Reading a Series of Nanobody Variants Against a DUF4188 Protein

The target is a DUF4188 domain-containing protein: MPQRPKRQTVDLSGYPDLVVIYLGMRVNALTGVKTLLGFGPKISAAVDAHPDGLLLHENFLLSLHHFGMRQYWRDFDSLEARSRSEPHRIWWRDFLKDSRGTGFWHETYLRSGGIEAVYVDMQSPAGLARFAPLVEPRGAMFTARHRAGLGGTSPGDAESEGEVYSG

The starting nanobody, numbered sequentially rather than by an antibody scheme, is: QLQLVESGGGLVQPGGSLRLSCEASGSISNIIGRAWYRQAPGKQRELVAWINSGGTADYADSVKGRFTISRDNAKNTVYLQMNSLRPEDTAIYYCAAMEITLTSWKLHWGKGTPVTVSS

Co-folded model of the target and the binder:
């Protein structure tokens, strides 16, 4: 029946304090392989314990030498409590002394800074849609600016994305 | 369920050679690399060799030039060719595989195969 791409967004009203972290570890030498093989399973075990506030954990393979993770947390306090616990606290303490053949990075995104999403014809969506409801966009929600809470001119009461862009 | 089975260990004289095998049964689609570890009596388990899914290999300094890791994808098997063996190479050798899926990061271990290097 659908003749056009089905475009969906998410309802984040249940997640007002959402925090997203995106982080990675790159292997730079053989000792970094040892570090990865020792650390990774500990992180997986910690995730499997369902720590309070963790909404979703995702792994990524950025390259054969570069592994990433993305985590969605209910609020910053829950993320911070987790960062102070094992194994993260011990790893960070030790990393400040010696990276042991790896590089590490992370980025933190807060709901207050604007978070939005679009899914088009996704049968098994990733990310926000794995814990927040998918909805059809309406009116102002057809633009990324408004979905992210950044304001500006609204397209009004349009019932579909086609109405916004028809010309 | 991924299972790893080592074979090929035994007793060998200094200067000799052995070839260890590690056959994987089960799905390997999320395996990013395979490794050999060893554990000598009274010592911690140490990484000896690594081969990633793209075929790039790396080695501990103590075995470079003597050991070679390789793979046969048709048999889901990795090998450790150990040449110029020394008494210090005496250990139980374990193969390992690192699995990373969207939700899981798991290091799988074999049971180990003993290697003894002595006169």
């Amino acid at each position: 029946m659908p003749q056009r791409p089905k475009r969906q967004t998410v309802d984040l009203s249940g997640y007002p304090d959402l925090v997203v972290i995106y982080l990675g570890m790159r292997v730079n030498a053989l000792t970094g392989v040892k570090t990865l093989l020792g650390f990774g399973p500990k992180i997986s075990a910690a995730v499997d314990a369902h720590p309070d506030g963790l909404l979703l954990h995702e792994n990524f393979l950025l390259s054969l030498h570069h592994f990433g993770m993305r985590q969605y947390w209910r609020d910053f306090d829950s993320l911070e409590a987790r960062s102070r616990s094992e194994p993260h606290r011990i790893w960070w303490r030790d990393f400040l002394k010696d990276s042991r053949g790896t590089g590490f990075w992370h980025e933190t995104y807060l709901r207050s800074g604007g978070i939005e999403a679009v899914y088009v014809d996704m049968q098994s969506p990733a990310g926000l849609a794995r814990f927040a409801p998918l909805v059809e966009p309406r009116g102002a929600m057809f633009t990324a600016r408004h979905r992210a809470g950044l304001g500006g001119t609204s397209p009004g009461d349009a019932e579909s994305e086609g109405e916004v862009y028809s010309g | 369920q991924l299972q790893l089975v080592e074979s090929g260990g035994g007793l060998v004289q200094p200067g000799g050679s052995l070839r260890l095998s590690c056959e994987a049964s089960g799905s390997i689609s999320n395996i990013i690399g395979r490794a050999w570890y060893r554990q000598a009596p009274g010592k911690q388990r140490e990484l000896v060799a690594w081969i990633n899914s793209g075929g790039t290999a790396d080695y501990a300094d103590s075995v470079k030039g003597r050991f070679t890791i390789s793979r046969d994808n048709a048999k889901n098997t990795v090998y450790l060719q150990m040449n110029s063996l020394r008494p210090e190479d005496t250990a139980i050798y374990y193969c390992a595989a690192m699995e990373i899926t969207l939700t899981s990061w798991k290091l799988h271990w074999g049971k180990g195969t003993p290697v003894t290097v002595s006169s």

All structures and binding outcomes here are computed, not measured.

The first trial changes CDR3's Leu102, which rests against target Glu58 and shares a backbone hydrogen bond with target Asn59. Should we consider L102Y a downgrade from the start? No, it is a predicted upgrade, and it becomes the current lead. Tyr102 keeps those contacts, adds a hydrogen bond to Glu58 and reaches target Ala126 and Arg130. A longer ring with a polar tip probably suits this partly charged patch better than leucine does.

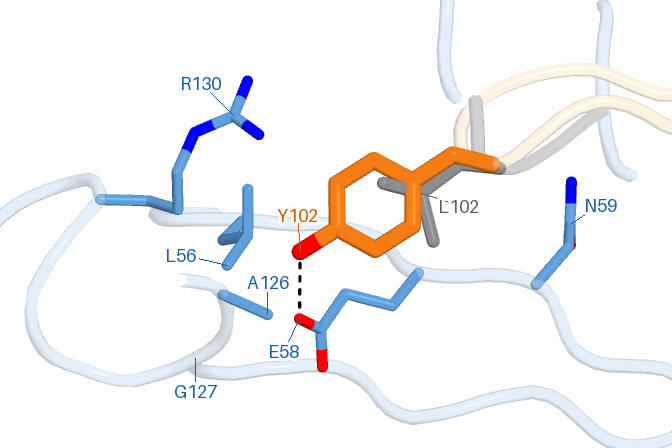
L102Y, with the old side chain in gray, the new one in orange, and target residues including Glu58, Asn59, Ala126 and Arg130 in blue. Each close-up shows one of several predicted models, with close polar atoms joined by dashes; only those that persist from model to model count as bonds in the text.

In CDR2, Asp58 lies against Leu30 of a target helix. Is complex formation favored or disfavored by D58L? Favored, the prediction says, and the change joins Tyr102 in the current lead. Leu58 touches the same target leucine, so the gain likely comes from giving a greasy neighbor a nonpolar partner in place of a charge that prefers water.

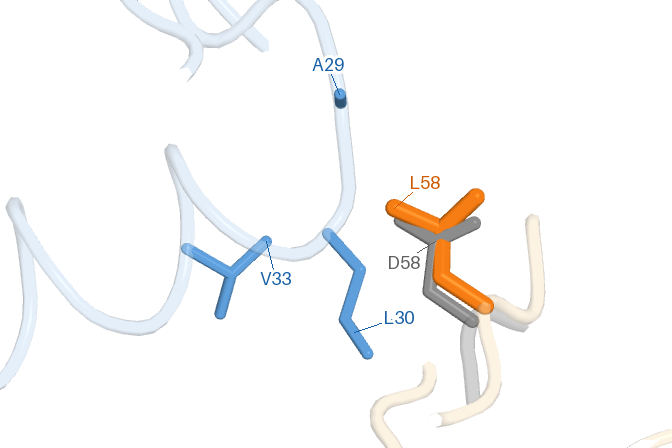
D58L beside target Ala29, Leu30 and Val33.

The binder's Ser53 grazes target Leu64, Ser104 makes a backbone hydrogen bond to target Asn59, and Leu107 leans on target Leu37. If S53T+S104T+L107I were built, would it beat the current lead? Probably not; it is predicted to fall short and is set aside. Both threonines keep the old contacts and Ile107 adds target Pro41, but the binder's Trp105 loses the hydrogen bond and packing it has with Asn59 in the lead. Branching near the backbone may nudge CDR3 out of place, though no single change can be blamed.

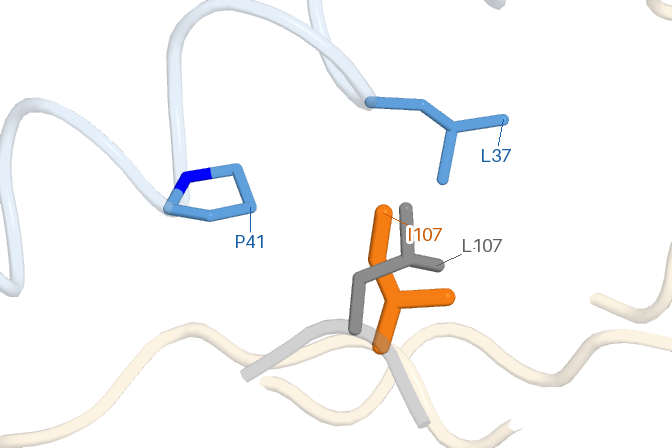
L107I beside target Leu37 and Pro41.

Trp105 also lies against target Leu36, Gly40, Phe67 and Met69, with a backbone hydrogen bond to Ser44. Nearby in CDR3, Ile100 touches target Asn59 and Phe67, while Thr103 skims target His57 and Asn59. Is I100T+T103I+W105S worth pursuing? No, its predicted binding is far worse, and the lead stands. No reliable bound arrangement emerges. Serine plausibly leaves much of the tryptophan's space empty, but the other changes may contribute.

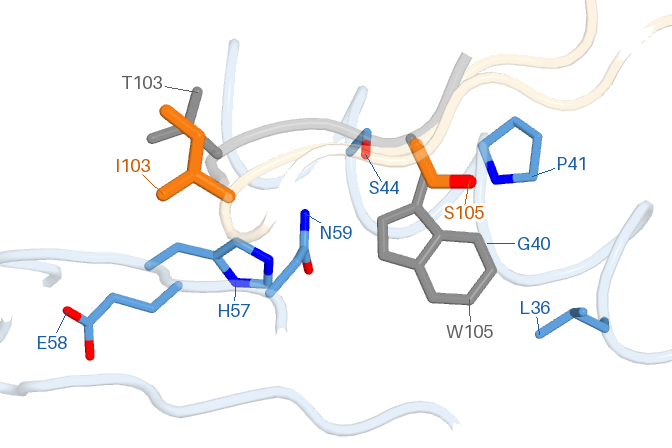
W105S and T103I laid onto the earlier design's pose, near target Leu36, Gly40, Ser44, His57 and Asn59.

The next trial changes Ile100 again, along with CDR2's Ser53 and Tyr59, which only brush target Leu64 and Leu30 respectively. True or false: S53G+Y59F+I100M makes a weaker binder? False, it is predicted to be stronger, and all three changes enter the current lead. Gly53 and Phe59 stay marginal. Met100 keeps target Asn59 and trades Phe67 for Phe60 and Leu61, while the binder's Leu58 picks up target Ala29. Flexible methionine may follow the target strand better, although this trial alone cannot assign credit.

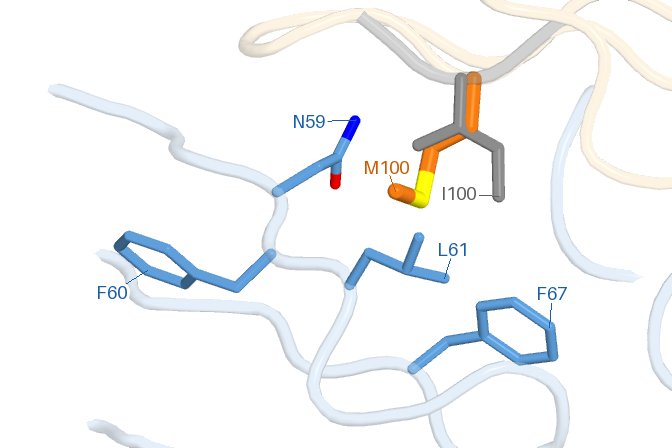
I100M among target Asn59, Phe60, Leu61 and Phe67.

Ile32 in CDR1 sits against target Phe67. In CDR2, Asn52 lightly touches target Leu64 and His65, and Thr56 just reaches His65. Would I32Y+N52L+T56D count as a downgrade? Yes, a large predicted one, so we keep the current lead. The variant cannot be placed on the target with confidence. Crowding by tyrosine or a poorly accommodated new charge is conceivable, but we have no contacts to judge by.

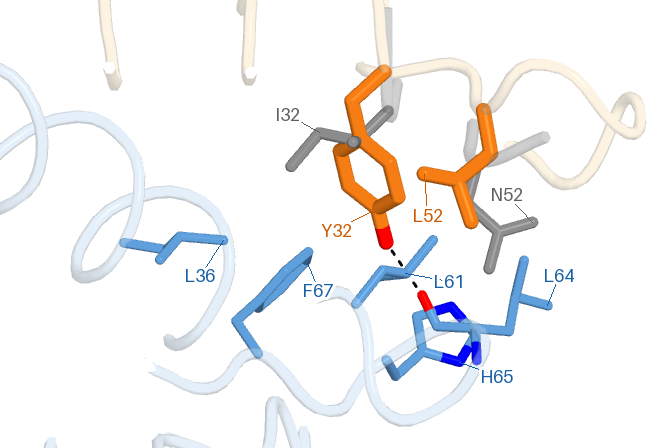
I32Y and N52L near target Leu61, Leu64, His65 and Phe67.

Consider CDR3's Met98, which covers Leu37 and Pro41 on the target's helical surface, together with Phe59 at the edge of target Leu30 and Tyr102 against target Glu58, Ala126 and Arg130. Does F59Y+M98Q+Y102L favor or disfavor the complex? It strongly disfavors it in the calculation, and none of it is kept. There is no dependable structure to inspect. Undoing the helpful tyrosine probably costs something, as may a polar amide on a nonpolar patch.

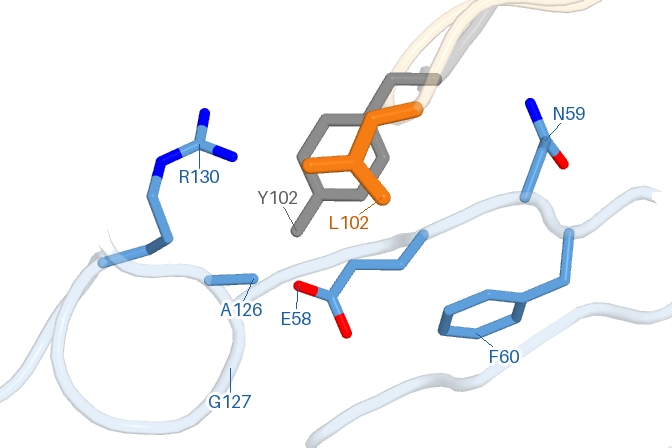
Y102L near target Glu58, Asn59, Ala126 and Arg130.

The binder's Gly53 makes only glancing contact with target Leu64. Suppose we built G53S: would it outdo the current lead? Probably not; they are predicted to be about even, and glycine stays. Serine touches Leu64 just as faintly, which suggests that S53G contributes little to the fifth trial's gain.

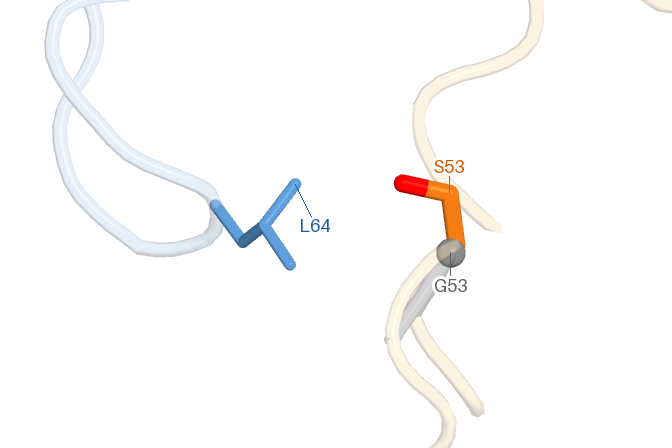
G53S beside target Leu64.

The binder's Phe59 scarcely meets target Leu30. Is F59Y worth pursuing by itself? Not for binding, which is computed to be essentially unchanged, so phenylalanine stays. Tyr59 is equally peripheral, and its hydroxyl seems not to matter. With each of these reversals neutral, I100M is the likeliest source of the fifth trial's gain.

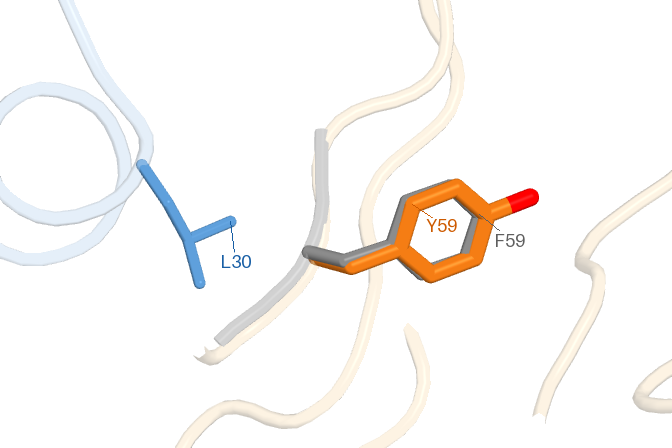
F59Y beside target Leu30.

Now take Trp105, spanning target Leu36, Gly40, Ser44, Asn59 and Phe67, with Leu107 on target Leu37 and Asn52 at the fringe of target Leu64 and His65. True or false: N52E+W105V+L107Y weakens binding? True, predicted binding is far weaker, and the lead is unchanged. No convincing complex is found. Valine has neither tryptophan's broad ring nor its side-chain hydrogen bond donor, a plausible cause that we cannot separate from the accompanying changes.

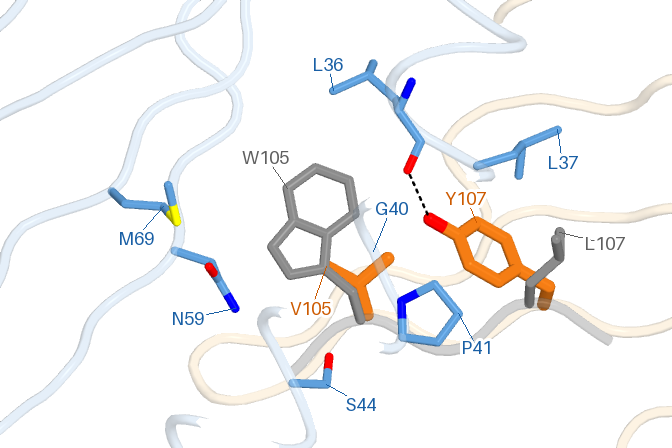
W105V and L107Y near target Leu36, Leu37, Gly40, Pro41 and Asn59.

Gly54 in CDR2 is barely within reach of target Leu64. Should G54F be called a step down from the current lead? Yes, a steep one by prediction, and it is dropped. Yet Phe54 does settle against Leu64, and the binder's Asn52 gains a hydrogen bond to target His65, so the contacts do not explain the result. Perhaps the loop needs a backbone shape that glycine adopts more easily.

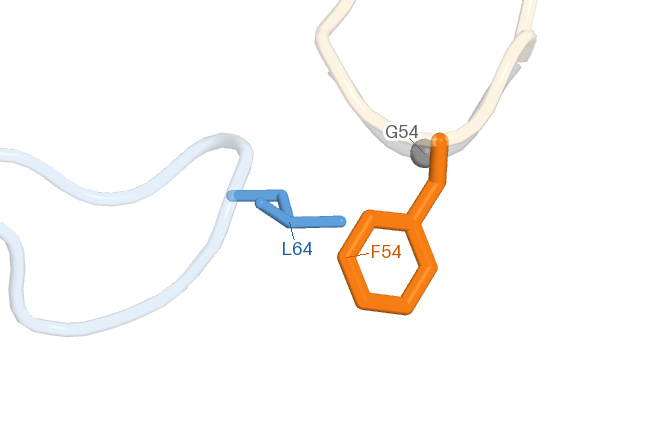
G54F beside target Leu64.

We return to the binder's Ile32 on target Phe67, Phe59 near target Leu30, and Trp105 between the target's helical and strand residues. Is complex formation helped or hindered by I32G+F59I+W105H? Greatly hindered, according to the prediction, so the lead holds. The bound position is too uncertain to read. Glycine removes a nonpolar side chain, and histidine offers a smaller, more polar ring than tryptophan; both could weaken packing around Phe67.

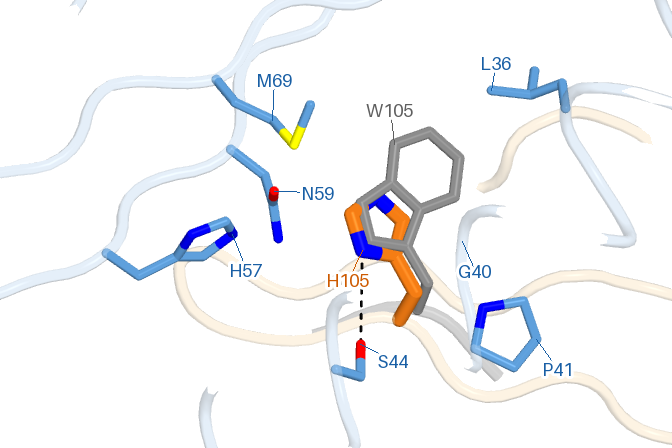
W105H near target Leu36, Gly40, Ser44, Asn59 and Met69.

Here the binder's Met98, lying across target Leu37 and Pro41, changes alone. Would M98Q, once built, beat the current lead? Probably not; it is expected to fall far short, and methionine stays. Gln98 keeps Leu37 but loses Pro41, and the binder's Trp50 also loses Leu37. New contacts from Ile32 to target Leu61 and from Met100 to target Phe67 do not compensate. Glutamine is about as long as methionine, so its polarity is the likely problem. This change could by itself account for much of the seventh trial's loss.

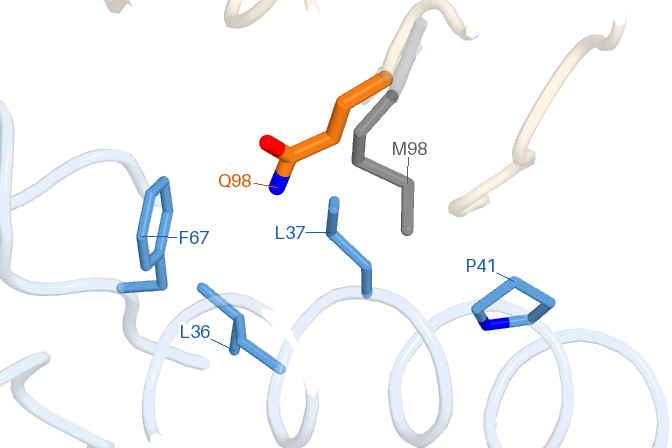
M98Q among target Leu36, Leu37, Pro41 and Phe67.

The binder's Gly55 has no consistent target contact, Leu58 touches target Ala29 and Leu30, and Tyr102 engages target Glu58, Asn59, Ala126 and Arg130. Is G55S+L58A+Y102L worth taking further? No, its modelled binding is far worse, and we leave it behind. Ser55 finds no steady partner, and Ala58 retains only Leu30. Leu102 keeps the backbone bond and Glu58 packing but loses Ala126, Arg130 and the hydrogen bond to Glu58. Although Met100 gains target Phe67, shrinking two useful side chains probably outweighs that.

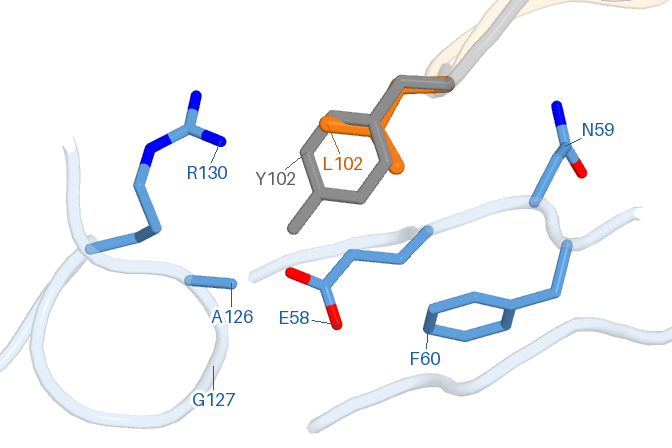
Y102L beside target Glu58, Asn59, Ala126 and Arg130.

On the binder, Thr56 grazes target His65, Met98 covers target Leu37 and Pro41, and Thr101 makes a backbone hydrogen bond to target Asn59. True or false: T56V+M98I+T101S gives a weaker binder? True, much weaker in the prediction, and it is not adopted. Val56 and Ser101 behave like their predecessors, but Ile98 loses Pro41. The binder's Trp50 and Leu58 lose target Leu37 and Ala29 respectively, while Trp50 and Asn52 gain hydrogen bonds to His65. The resemblance to M98Q suggests that position 98 needs reach as well as nonpolar character, though M98I is not tested alone.

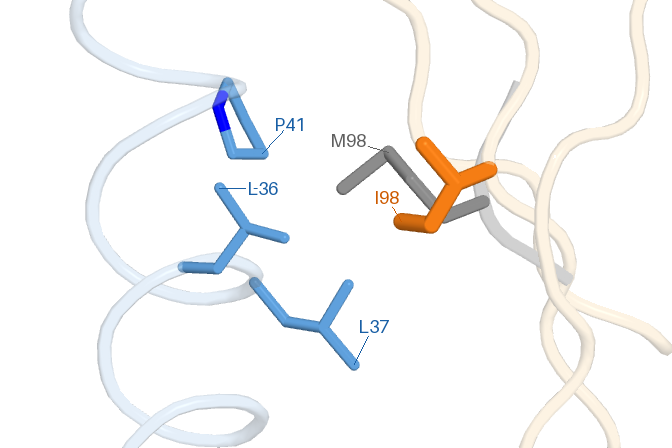
M98I beside target Leu36, Leu37 and Pro41.

The binder's Leu58 rests on target Ala29 and Leu30. Is L58I, which moves the side chain's branch point, a downgrade? Yes, it is predicted to be one, and leucine stays. Ile58 keeps Leu30 but loses Ala29. Since the two residues match in size and are both greasy, shape probably makes the difference.

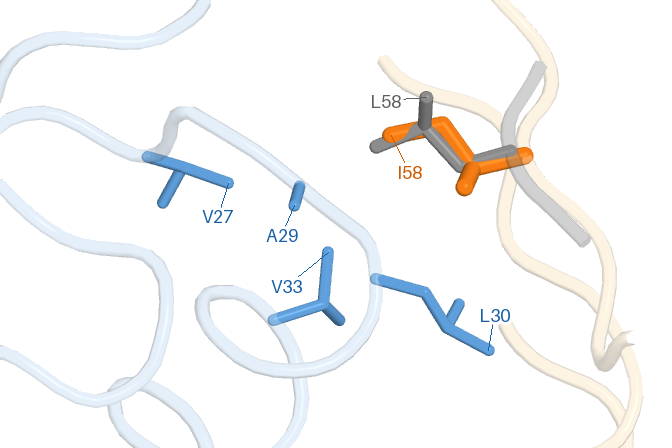
L58I among target Val27, Ala29, Leu30 and Val33.

The best design overall is therefore the fifth trial's, carrying S53G+D58L+Y59F+I100M+L102Y. It is predicted to bind far better than the start, with moderate confidence in its modelled interface.

Its sequence is: QLQLVESGGGLVQPGGSLRLSCEASGSISNIIGRAWYRQAPGKQRELVAWINGGGTALFADSVKGRFTISRDNAKNTVYLQMNSLRPEDTAIYYCAAMEMTYTSWKLHWGKGTPVTVSS

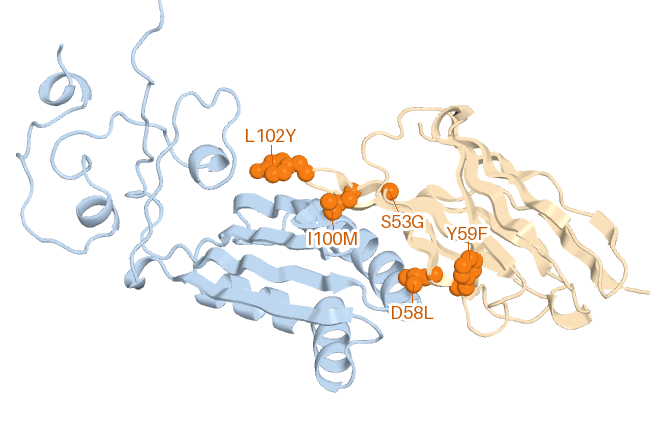
The whole final complex, with the target in pale blue, the binder in pale orange and the side chains that differ from the start as orange spheres.

So what does this target want from a binder? The predictions favor a CDR3 that forms backbone hydrogen bonds with target Asn59 through positions 101, 102 and 104. They favor tyrosine at 102, for its reach and its bond to target Glu58, and long, flexible, nonpolar methionine at 98 and probably at 100. Trp105 bridges helix and strand and appears worth preserving, although every replacement comes with other changes. At binder position 58, leucine suits target Ala29 and Leu30 better than aspartate or isoleucine. The binder's Tyr37, Leu47, Trp50 and Leu107 complete the cover of the helical surface, while Ile32 meets target Phe67.

The predictions tolerate glycine or serine at binder position 53 and phenylalanine or tyrosine at 59. They disfavor polar glutamine at 98, bulky phenylalanine at 54, and every tested combination that shrinks Trp105. Extra contacts with the target's Leu64 and His65 loop appear only in variants with weaker predicted binding, so a new contact is not enough reason to keep a change.